# Antibody substitutions against a bacteriocin immunity protein

The target is a bacteriocin immunity protein: MVVQLSNTELKQIFNNLIAGELSREDADRWAYKMMQAFDNDSLEFIPSSDESKLWEGVQYLFGIDTMEEPGEYIHTIEEIEEEFNRKWNS

The starting antibody Fv, numbered sequentially along each chain: VH: QVQLQESGAELMKPGASVKLSCKTSGYVPPSVSIEWLKQRPGHGLEWVGEILLYRGKAKYNEKFKGRATFTADTSSNMAYMQLSSLTTEDSAIYYCARSGYPPIFGFRYWGQGTSVTVSS VL: DIVMTQSPSSLSVSAGEKVTLSCKSSQSAFYEKYDINLLAWYQQKPGQAPKLLIYGASTRKSGVPDRFTGSGSGTDFTLTISSVQAEDLAVYYCQNTLILPLTFGAGTKLELK

Modelled complex:
Amino acid sequence: MVVQLSNTELKQIFNNLIAGELSREDADRWAYKMMQAFDNDSLEFIPSSDESKLWEGVQYLFGIDTMEEPGEYIHTIEEIEEEFNRKWNS
Amino acid sequence: QVQLQESGAELMKPGASVKLSCKTSGYVPPSVSIEWLKQRPGHGLEWVGEILLYRGKAKYNEKFKGRATFTADTSSNMAYMQLSSLTTEDSAIYYCARSGYPPIFGFRYWGQGTSVTVSS
Amino acid sequence: DIVMTQSPSSLSVSAGEKVTLSCKSSQSAFYEKYDINLLAWYQQKPGQAPKLLIYGASTRKSGVPDRFTGSGSGTDFTLTISSVQAEDLAVYYCQNTLILPLTFGAGTKLELK
């Protein structure tokens, strides 16, 4: 089954994560699925010219639920939002 | 594409310290780990430890704790391993590799290796 | 530490033959968060760094030929090469990616007759 990834979908994941409507754990799981689809030759980037940008977004979100200490994520929401605005919110 | 470039070969004397470097190119997300591996001739691969590049948090194989020190400079995408109190047992090829954190997807990208030779 | 035991230590085969390499983990590699076994396979050719072939016990990294198949669960894993090519001559390592330290097996050397 082909999985499609577009700028719209990536932005939606980030917006939901930043708004607290999607947990970091769920964002990580989404990224995990994208990486598996890529390795199975079943991931399609829309448009294909955005592959590098979209793939970097997936890589950013993989492991976004990493904790430095128990209960302490290594990424603040402010850091996530800043990186999103810098690289993917355009 | 992601590439890792390691520092050049080192010829060392017993008791000295060596500092190896690993530069990762391309996009570096905050959750990236740099893994350090040791491979002696005729031996397999031994995990020395890892550093979470964004935060500089390091974890070590107990075998190397106290002698290995990992550091990072995120502004230049550099990771470093310092190994102290060298013996001839430390003669090996040392690899850096890049993984996600956690390393669910294995060590996807590897440097070319740095040869360290310790002899009197 | 998790001990990764690979067998055989070396294997000599003819081109086109099917080979099966074994890796046994002293503890389960099962990771509940993703419902997968955190076991990786690497190929290392002489003078080169290892290359990742398989992660999650059975998922091929992009670009790895279909002849490489990872399987197994829990503590028992295999790497199967369905039709060995000359370029497959290498040492193959399995690795625990679940519990620190991230230990490797001793390797299986694959040679062509």

All structures and outcomes here are computed predictions, and binding has not been measured.

## Variant 1: light L98Y

Light L98, in CDR-L3, has no consistent contact with the target. What does a larger, aromatic tyrosine do here?

Prediction: The modelled interaction stays about the same. Tyrosine finds no steady partner either, probably because the position lies too far from the target. The starting design remains the incumbent, the best design so far.

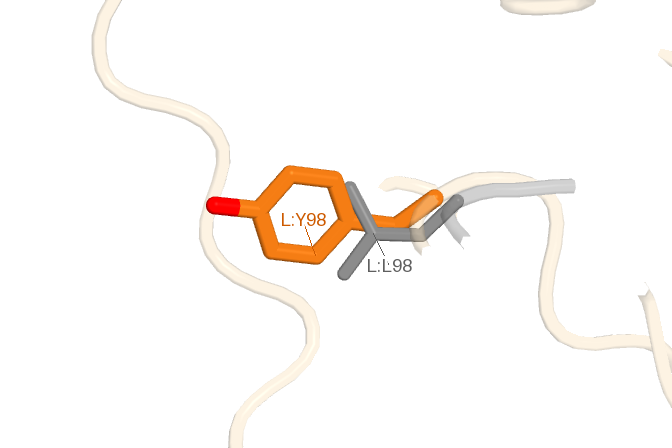
Light L98Y, with the old side chain gray and the new one orange; target residues, blue in close-ups, are too distant to appear here. Dashes in these pictures mark polar contacts in a single prediction; the text follows the consensus of the predictions, so the two can differ.

## Variant 2: heavy S31T

Heavy S31, in CDR-H1, grazes target F62 and G63. What follows when threonine keeps the hydroxyl and adds a methyl group?

Prediction: The variant comes out about level and is set aside. Threonine hydrogen-bonds to the backbone of target F62 and rests against G63. However, heavy Y101 loses its backbone hydrogen bond to target T66, and light K33 sits near the like-charged target R29. These changes may cancel.

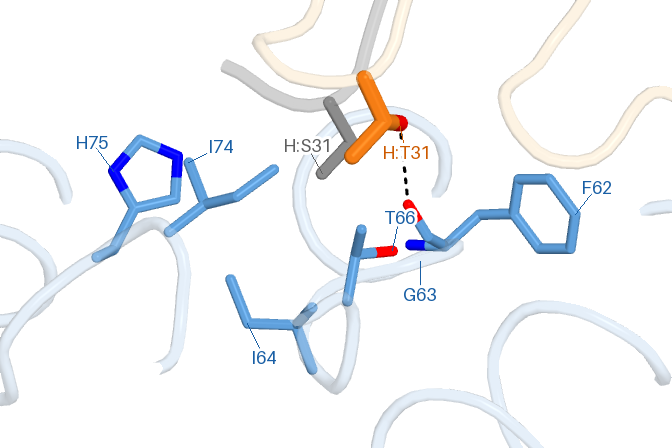
Heavy S31T beside target F62, G63 and T66.

## Variant 3: heavy R55G

Heavy R55, in CDR-H2, forms salt bridges with target E68 and E79, lies against I74 and hydrogen-bonds to that residue's backbone. What happens when glycine removes the side chain?

Prediction: Predicted binding is essentially unchanged, and arginine stays. Glycine keeps only a faint contact with target E68. Salt bridges at a surface compete with water, which may explain why these seem to contribute so little.

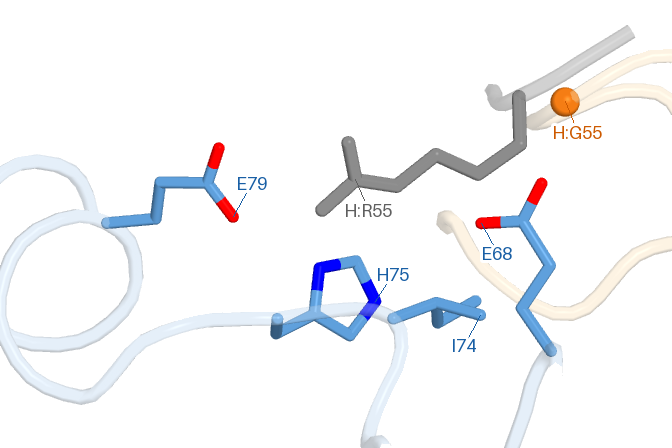
Heavy R55G with target E68, I74, H75 and E79.

## Variant 4: light K61N

Light K61, in CDR-L2, only brushes target D39. How does a shorter, neutral asparagine compare?

Prediction: There is no clear predicted gain or loss, so the incumbent stands. Asparagine makes no steady contact, and neighbouring light S62 loses its packing and backbone hydrogen bond with target D39. The lysine's charge apparently adds little, despite the acid nearby.

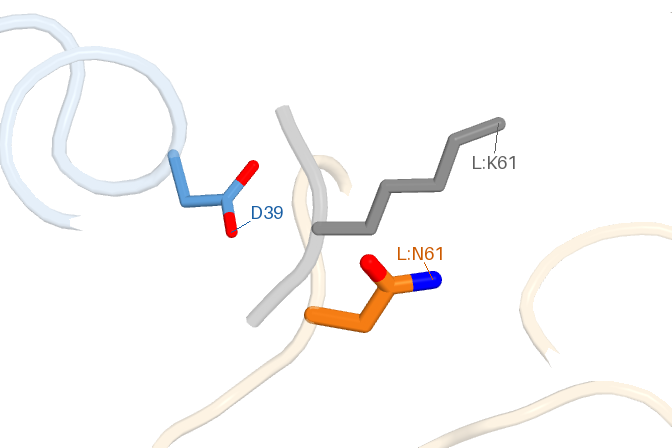
Light K61N near target D39.

## Variant 5: heavy F105Q, light Y34S and light Y55F

Heavy F105, in CDR-H3, sits against target Y32, M35 and F62. Light Y34, in CDR-L1, hydrogen-bonds to target D28 and contacts R29 and Y32. Light Y55, in the framework, touches and hydrogen-bonds to target D39. What comes of substituting glutamine, serine and phenylalanine, respectively?

Prediction: The predicted loss is large, and the variant is dropped. The antibody cannot be placed reliably, so its new contacts are unknown. Putting a polar amide on a hydrophobic patch, removing a tyrosine ring and deleting a hydrogen-bonding hydroxyl could each hurt, but their effects cannot be separated.

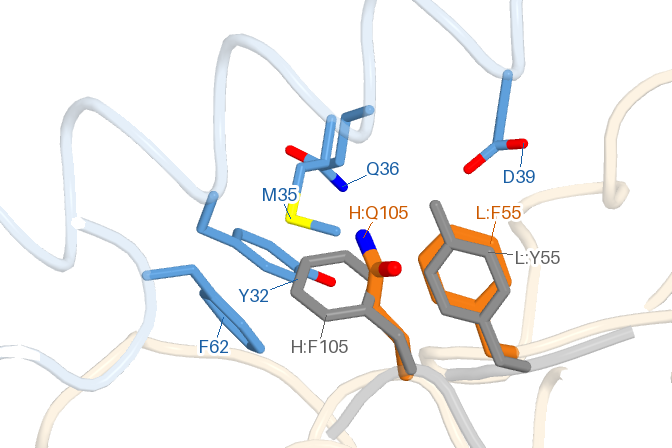
Heavy F105Q and light Y55F with target Y32, M35, Q36, D39 and F62.

## Variant 6: light K61F

Light K61 still makes only glancing contact with target D39. How does an aromatic phenylalanine fare in its place?

Prediction: The modelled interaction gets stronger, and this variant becomes the incumbent. The ring lies against target D39 and light Y55 gains contact with target Q36, although light S62 loses its backbone hydrogen bond to target D39. Since asparagine also removes the charge without helping, the benefit probably comes from the ring's broad packing surface.

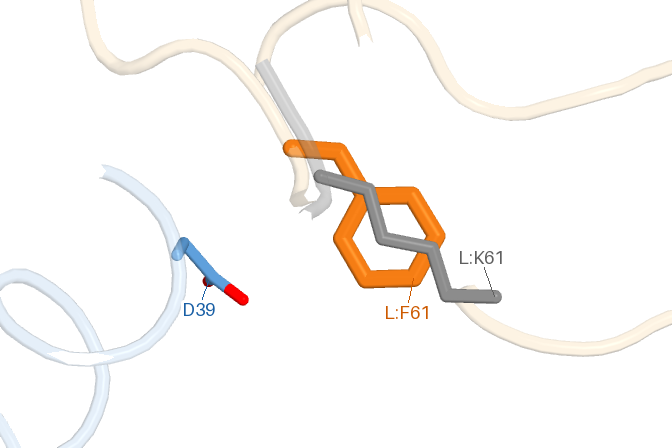
Light K61F beside target D39.

## Variant 7: heavy V28I, G100Y and P102R

Heavy V28, in CDR-H1, has no steady target contact. In CDR-H3, heavy G100 skims target F62, and heavy P102 skims target F62 and T66. What is the effect of enlarging all three to isoleucine, tyrosine and arginine?

Prediction: The variant comes out ahead, and all three substitutions are carried forward. Heavy Y100 covers target M35 and F62 and hydrogen-bonds to Q59, while heavy R102 forms salt bridges with target D28 and D65. Heavy I28 finds no partner. Elsewhere, heavy K57 gains packing against target E68, heavy Y101 loses its backbone hydrogen bond to target T66, and light Y55 leaves target Q36.

Filling space over hydrophobic residues and pairing opposite charges are both plausible reasons, but no single substitution can take the credit.

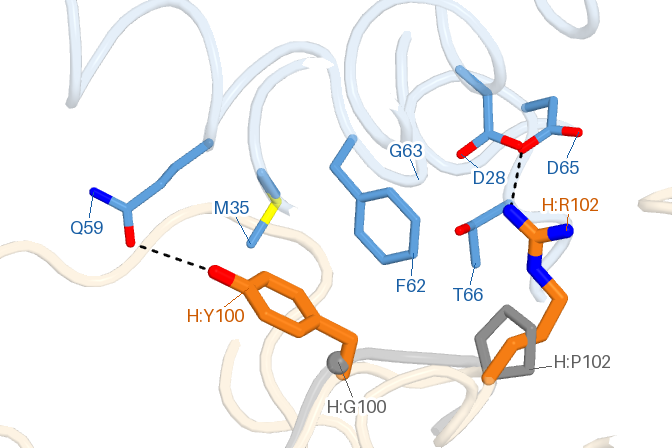
Heavy G100Y and P102R with target D28, M35, Q59, F62 and D65.

## Variant 8: light F61K

Light F61 rests against target D39. With CDR-H3 now altered, what does returning to lysine do?

Prediction: Predicted binding is reduced, so phenylalanine stays. Lysine hardly reaches target D39. Light S62 regains its backbone hydrogen bond to that residue, and light Y34 trades packing against target Y32 for a hydrogen bond to D65. The ring's packing again appears to be worth more than the polar contacts that replace it.

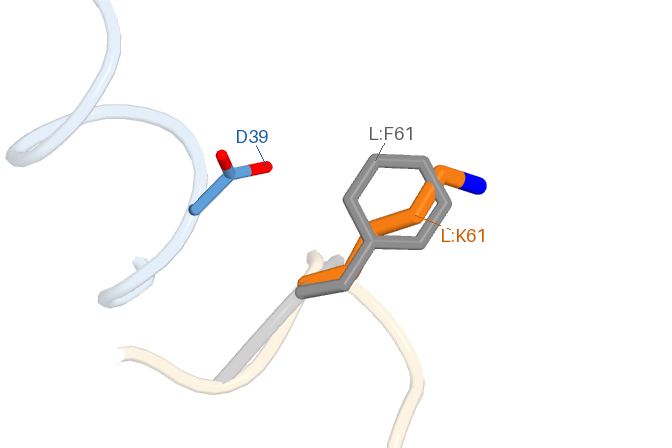
Light F61K next to target D39.

## Variant 9: heavy Y27V

Heavy Y27, in CDR-H1, lies across target E56 and Q59. How does a small, branched valine compare?

Prediction: The variant is inferior by the score and is discarded. Valine touches target E56 but not Q59. Farther away, heavy R55 loses its packing with target I74 and its salt bridge to E79, and heavy I104 loses target F62. A large side chain may be needed to span this helix surface and steady the other loops.

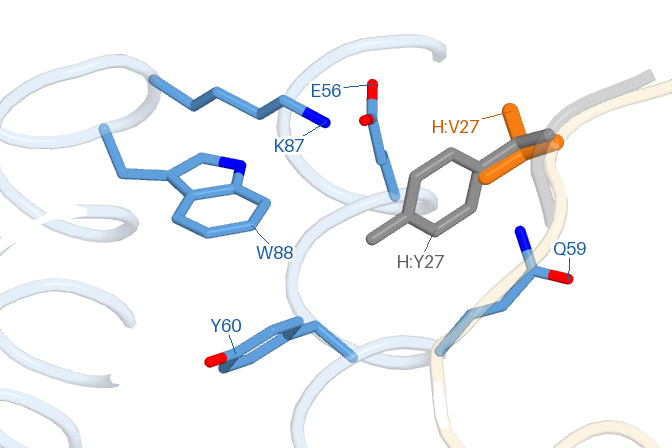
Heavy Y27V with target E56, Q59 and Y60.

## Variant 10: heavy F105L

Heavy F105 occupies the patch formed by target Y32, M35 and F62. What happens with leucine, which is hydrophobic but smaller and not aromatic?

Prediction: This is a predicted gain, giving a new incumbent. Leucine touches the same residues, while heavy R55 loses its salt bridge to target E79. The contacts do not explain the improvement, though leucine may fit the patch's shape more comfortably.

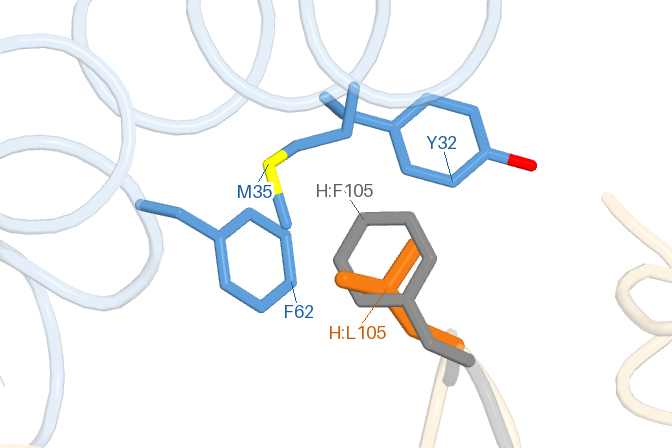
Heavy F105L against target Y32, M35 and F62.

## Variant 11: heavy Y27W

Heavy Y27 contacts target E56 and Q59. What does tryptophan's larger ring system change?

Prediction: The modelled interaction holds about steady, and tyrosine is retained. Tryptophan contacts target E56 and Y60. Heavy R55 recovers its salt bridge to target E79, while light T59 loses packing against target Q36. Taken with valine, this suggests that either large aromatic provides enough reach.

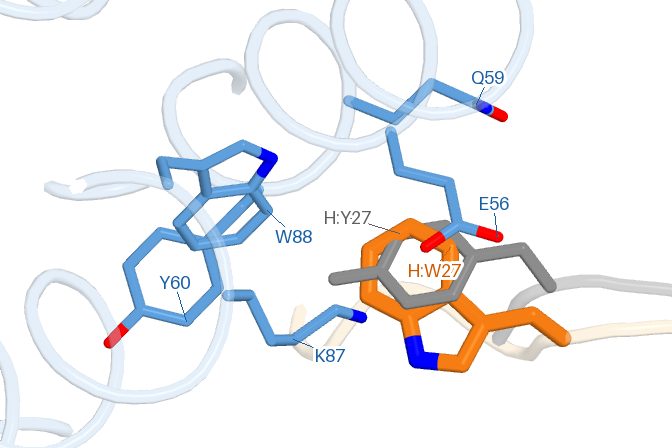
Heavy Y27W with target E56, Q59 and Y60.

## Variant 12: light S62T

Light S62, in CDR-L2, sits against target D39. Does threonine's extra methyl group matter?

Prediction: The two designs are about equal by the score, so serine stays. Threonine keeps the same contact, and light Y34 gains packing against target D28. The methyl group seems to find nothing new to cover.

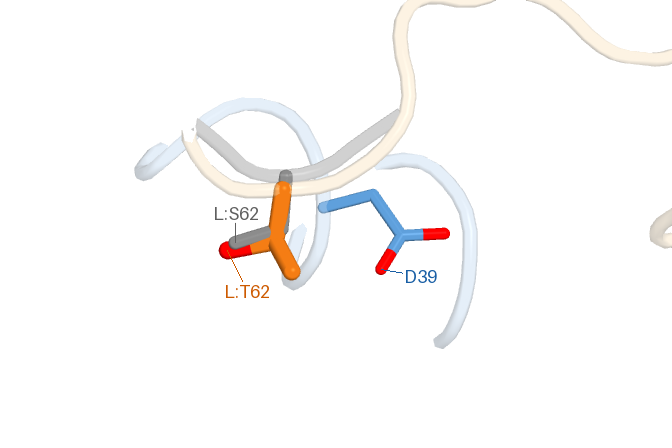
Light S62T beside target D39.

## Variant 13: light S62K

Light S62 touches the acidic target D39. What does a long, positively charged lysine do there?

Prediction: Predicted binding is about the same, and the incumbent holds. Lysine lies along target F38 and D39, hydrogen-bonds to the F38 backbone and forms a salt bridge with D41. The cost of immobilizing a flexible side chain and stripping away its water may offset these additions.

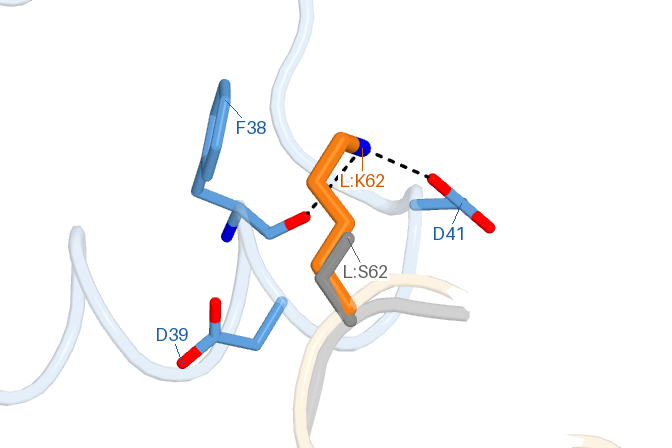
Light S62K with target F38, D39 and D41.

## Variant 14: heavy R98S, heavy I104S and light S62R

In CDR-H3, heavy R98 grazes target Q59, and heavy I104 presses against target Y32 and F62. Light S62 contacts target D39. What results from serine at both heavy positions and arginine at the light one?

Prediction: The modelled interaction gets weaker, and none of the substitutions is kept. Neither serine makes steady contact, while light R62 engages target F38, D39 and D41 as lysine does. Among other shifts, heavy P103 meets target F62 and light K33 forms a salt bridge with target D28. Losing isoleucine's hydrophobic packing is a likely cause, although no variant tests it alone.

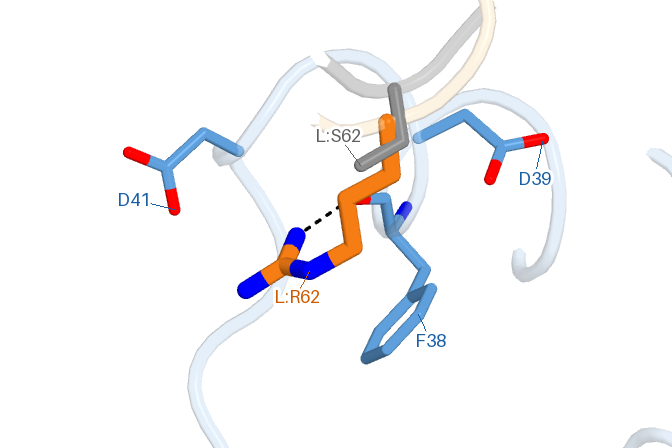
Light S62R with target F38, D39 and D41.

## Variant 15: heavy Y100F

In the incumbent, heavy Y100 lies against target M35 and F62. What is the effect of removing its hydroxyl?

Prediction: The variant roughly ties in the prediction, and tyrosine remains. Phenylalanine keeps both contacts, although light T59 loses packing against target Q36. Whatever this position contributes probably comes from the ring.

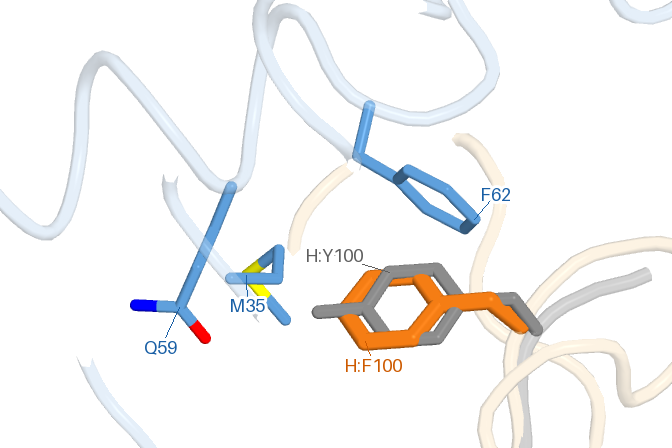
Heavy Y100F with target M35, Q59 and F62.

## Variant 16: heavy R102G, heavy I104V and light I36V

Heavy R102 now only brushes target D65. Heavy I104 contacts target Y32 and F62, and light I36, in CDR-L1, also meets target Y32. What follows when the arginine becomes glycine and both isoleucines become valine?

Prediction: Predicted binding shows little change, and the incumbent is kept. Heavy G102 has no steady contact and light V36 scarcely reaches target Y32, but heavy V104 retains both aromatic partners. Light K33 and Y34 gain contacts with target D28, while light S62 loses target D39.

Unless the effects offset one another, the arginine looks dispensable. Valine may be tolerated at heavy 104 because, unlike serine, it preserves the hydrophobic contact.

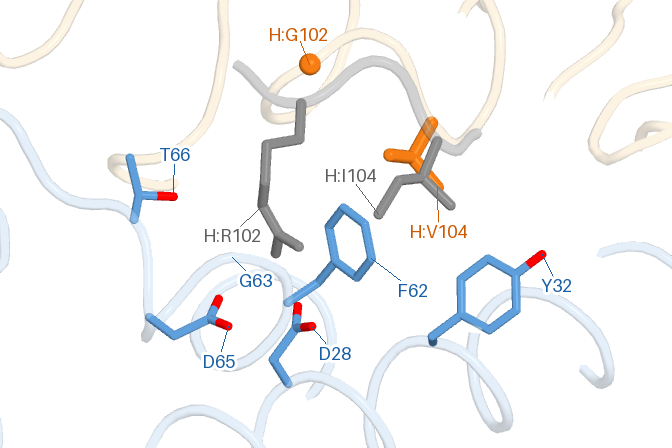
Heavy I104V and R102G with target D28, Y32, F62 and D65.

## Variant 17: heavy R55S

Heavy R55 rests against target E68 and I74, with a salt bridge to the former and a hydrogen bond to the latter's backbone. How does a small, polar serine fare?

Prediction: It comes out neither ahead nor behind and is not adopted. Serine still touches target E68, and heavy Y54 gains contact with target I74, perhaps compensating. As with glycine, the arginine's polar bonds appear to matter little.

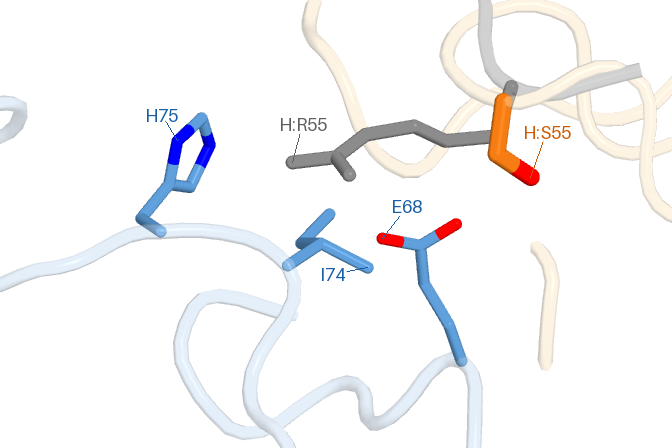
Heavy R55S with target E68, I74 and H75.

## The resulting design

The overall best is variant 10, which carries heavy V28I, G100Y, P102R and F105L together with light K61F. It is far superior to the starting design by the score, and its interface is predicted with confidence.

Its sequence is: VH: QVQLQESGAELMKPGASVKLSCKTSGYIPPSVSIEWLKQRPGHGLEWVGEILLYRGKAKYNEKFKGRATFTADTSSNMAYMQLSSLTTEDSAIYYCARSYYRPILGFRYWGQGTSVTVSS VL: DIVMTQSPSSLSVSAGEKVTLSCKSSQSAFYEKYDINLLAWYQQKPGQAPKLLIYGASTRFSGVPDRFTGSGSGTDFTLTISSVQAEDLAVYYCQNTLILPLTFGAGTKLELK

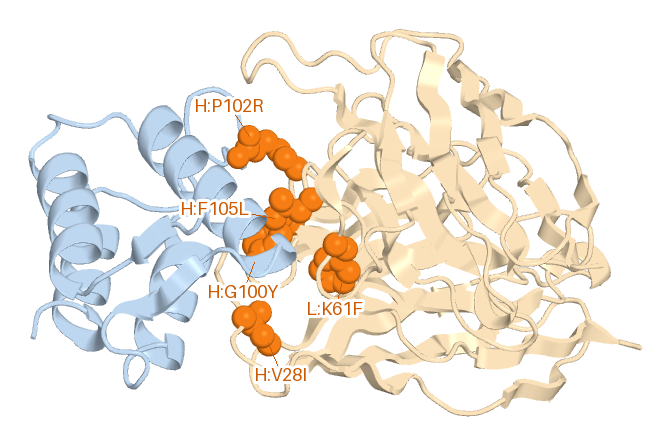
The whole final complex, with the target pale blue, the binder pale orange and the side chains that differ from the start as orange spheres.

## What this target wants from a binder

The predictions favor hydrophobic cover from CDR-H3 over target Y32, M35 and F62. Leucine is preferred to phenylalanine at heavy 105, isoleucine or apparently valine suits heavy 104, and either tyrosine or phenylalanine serves at heavy 100.

They also favor rings around this patch: tyrosine or tryptophan at heavy 27, by target E56, and phenylalanine at light 61, against target D39. Light Y34 and Y55, which hydrogen-bond to target D28 and D39 respectively, are prudent to keep, although neither is tested alone.

The changes to avoid are valine at heavy 27, a return to lysine at light 61 and, on the evidence of combined substitutions, polar residues at heavy 104 or 105. Removing salt bridges at heavy 55 or adding one at light 62 leaves predicted binding about the same, so well-fitted packing appears to count for more here than additional charge pairs.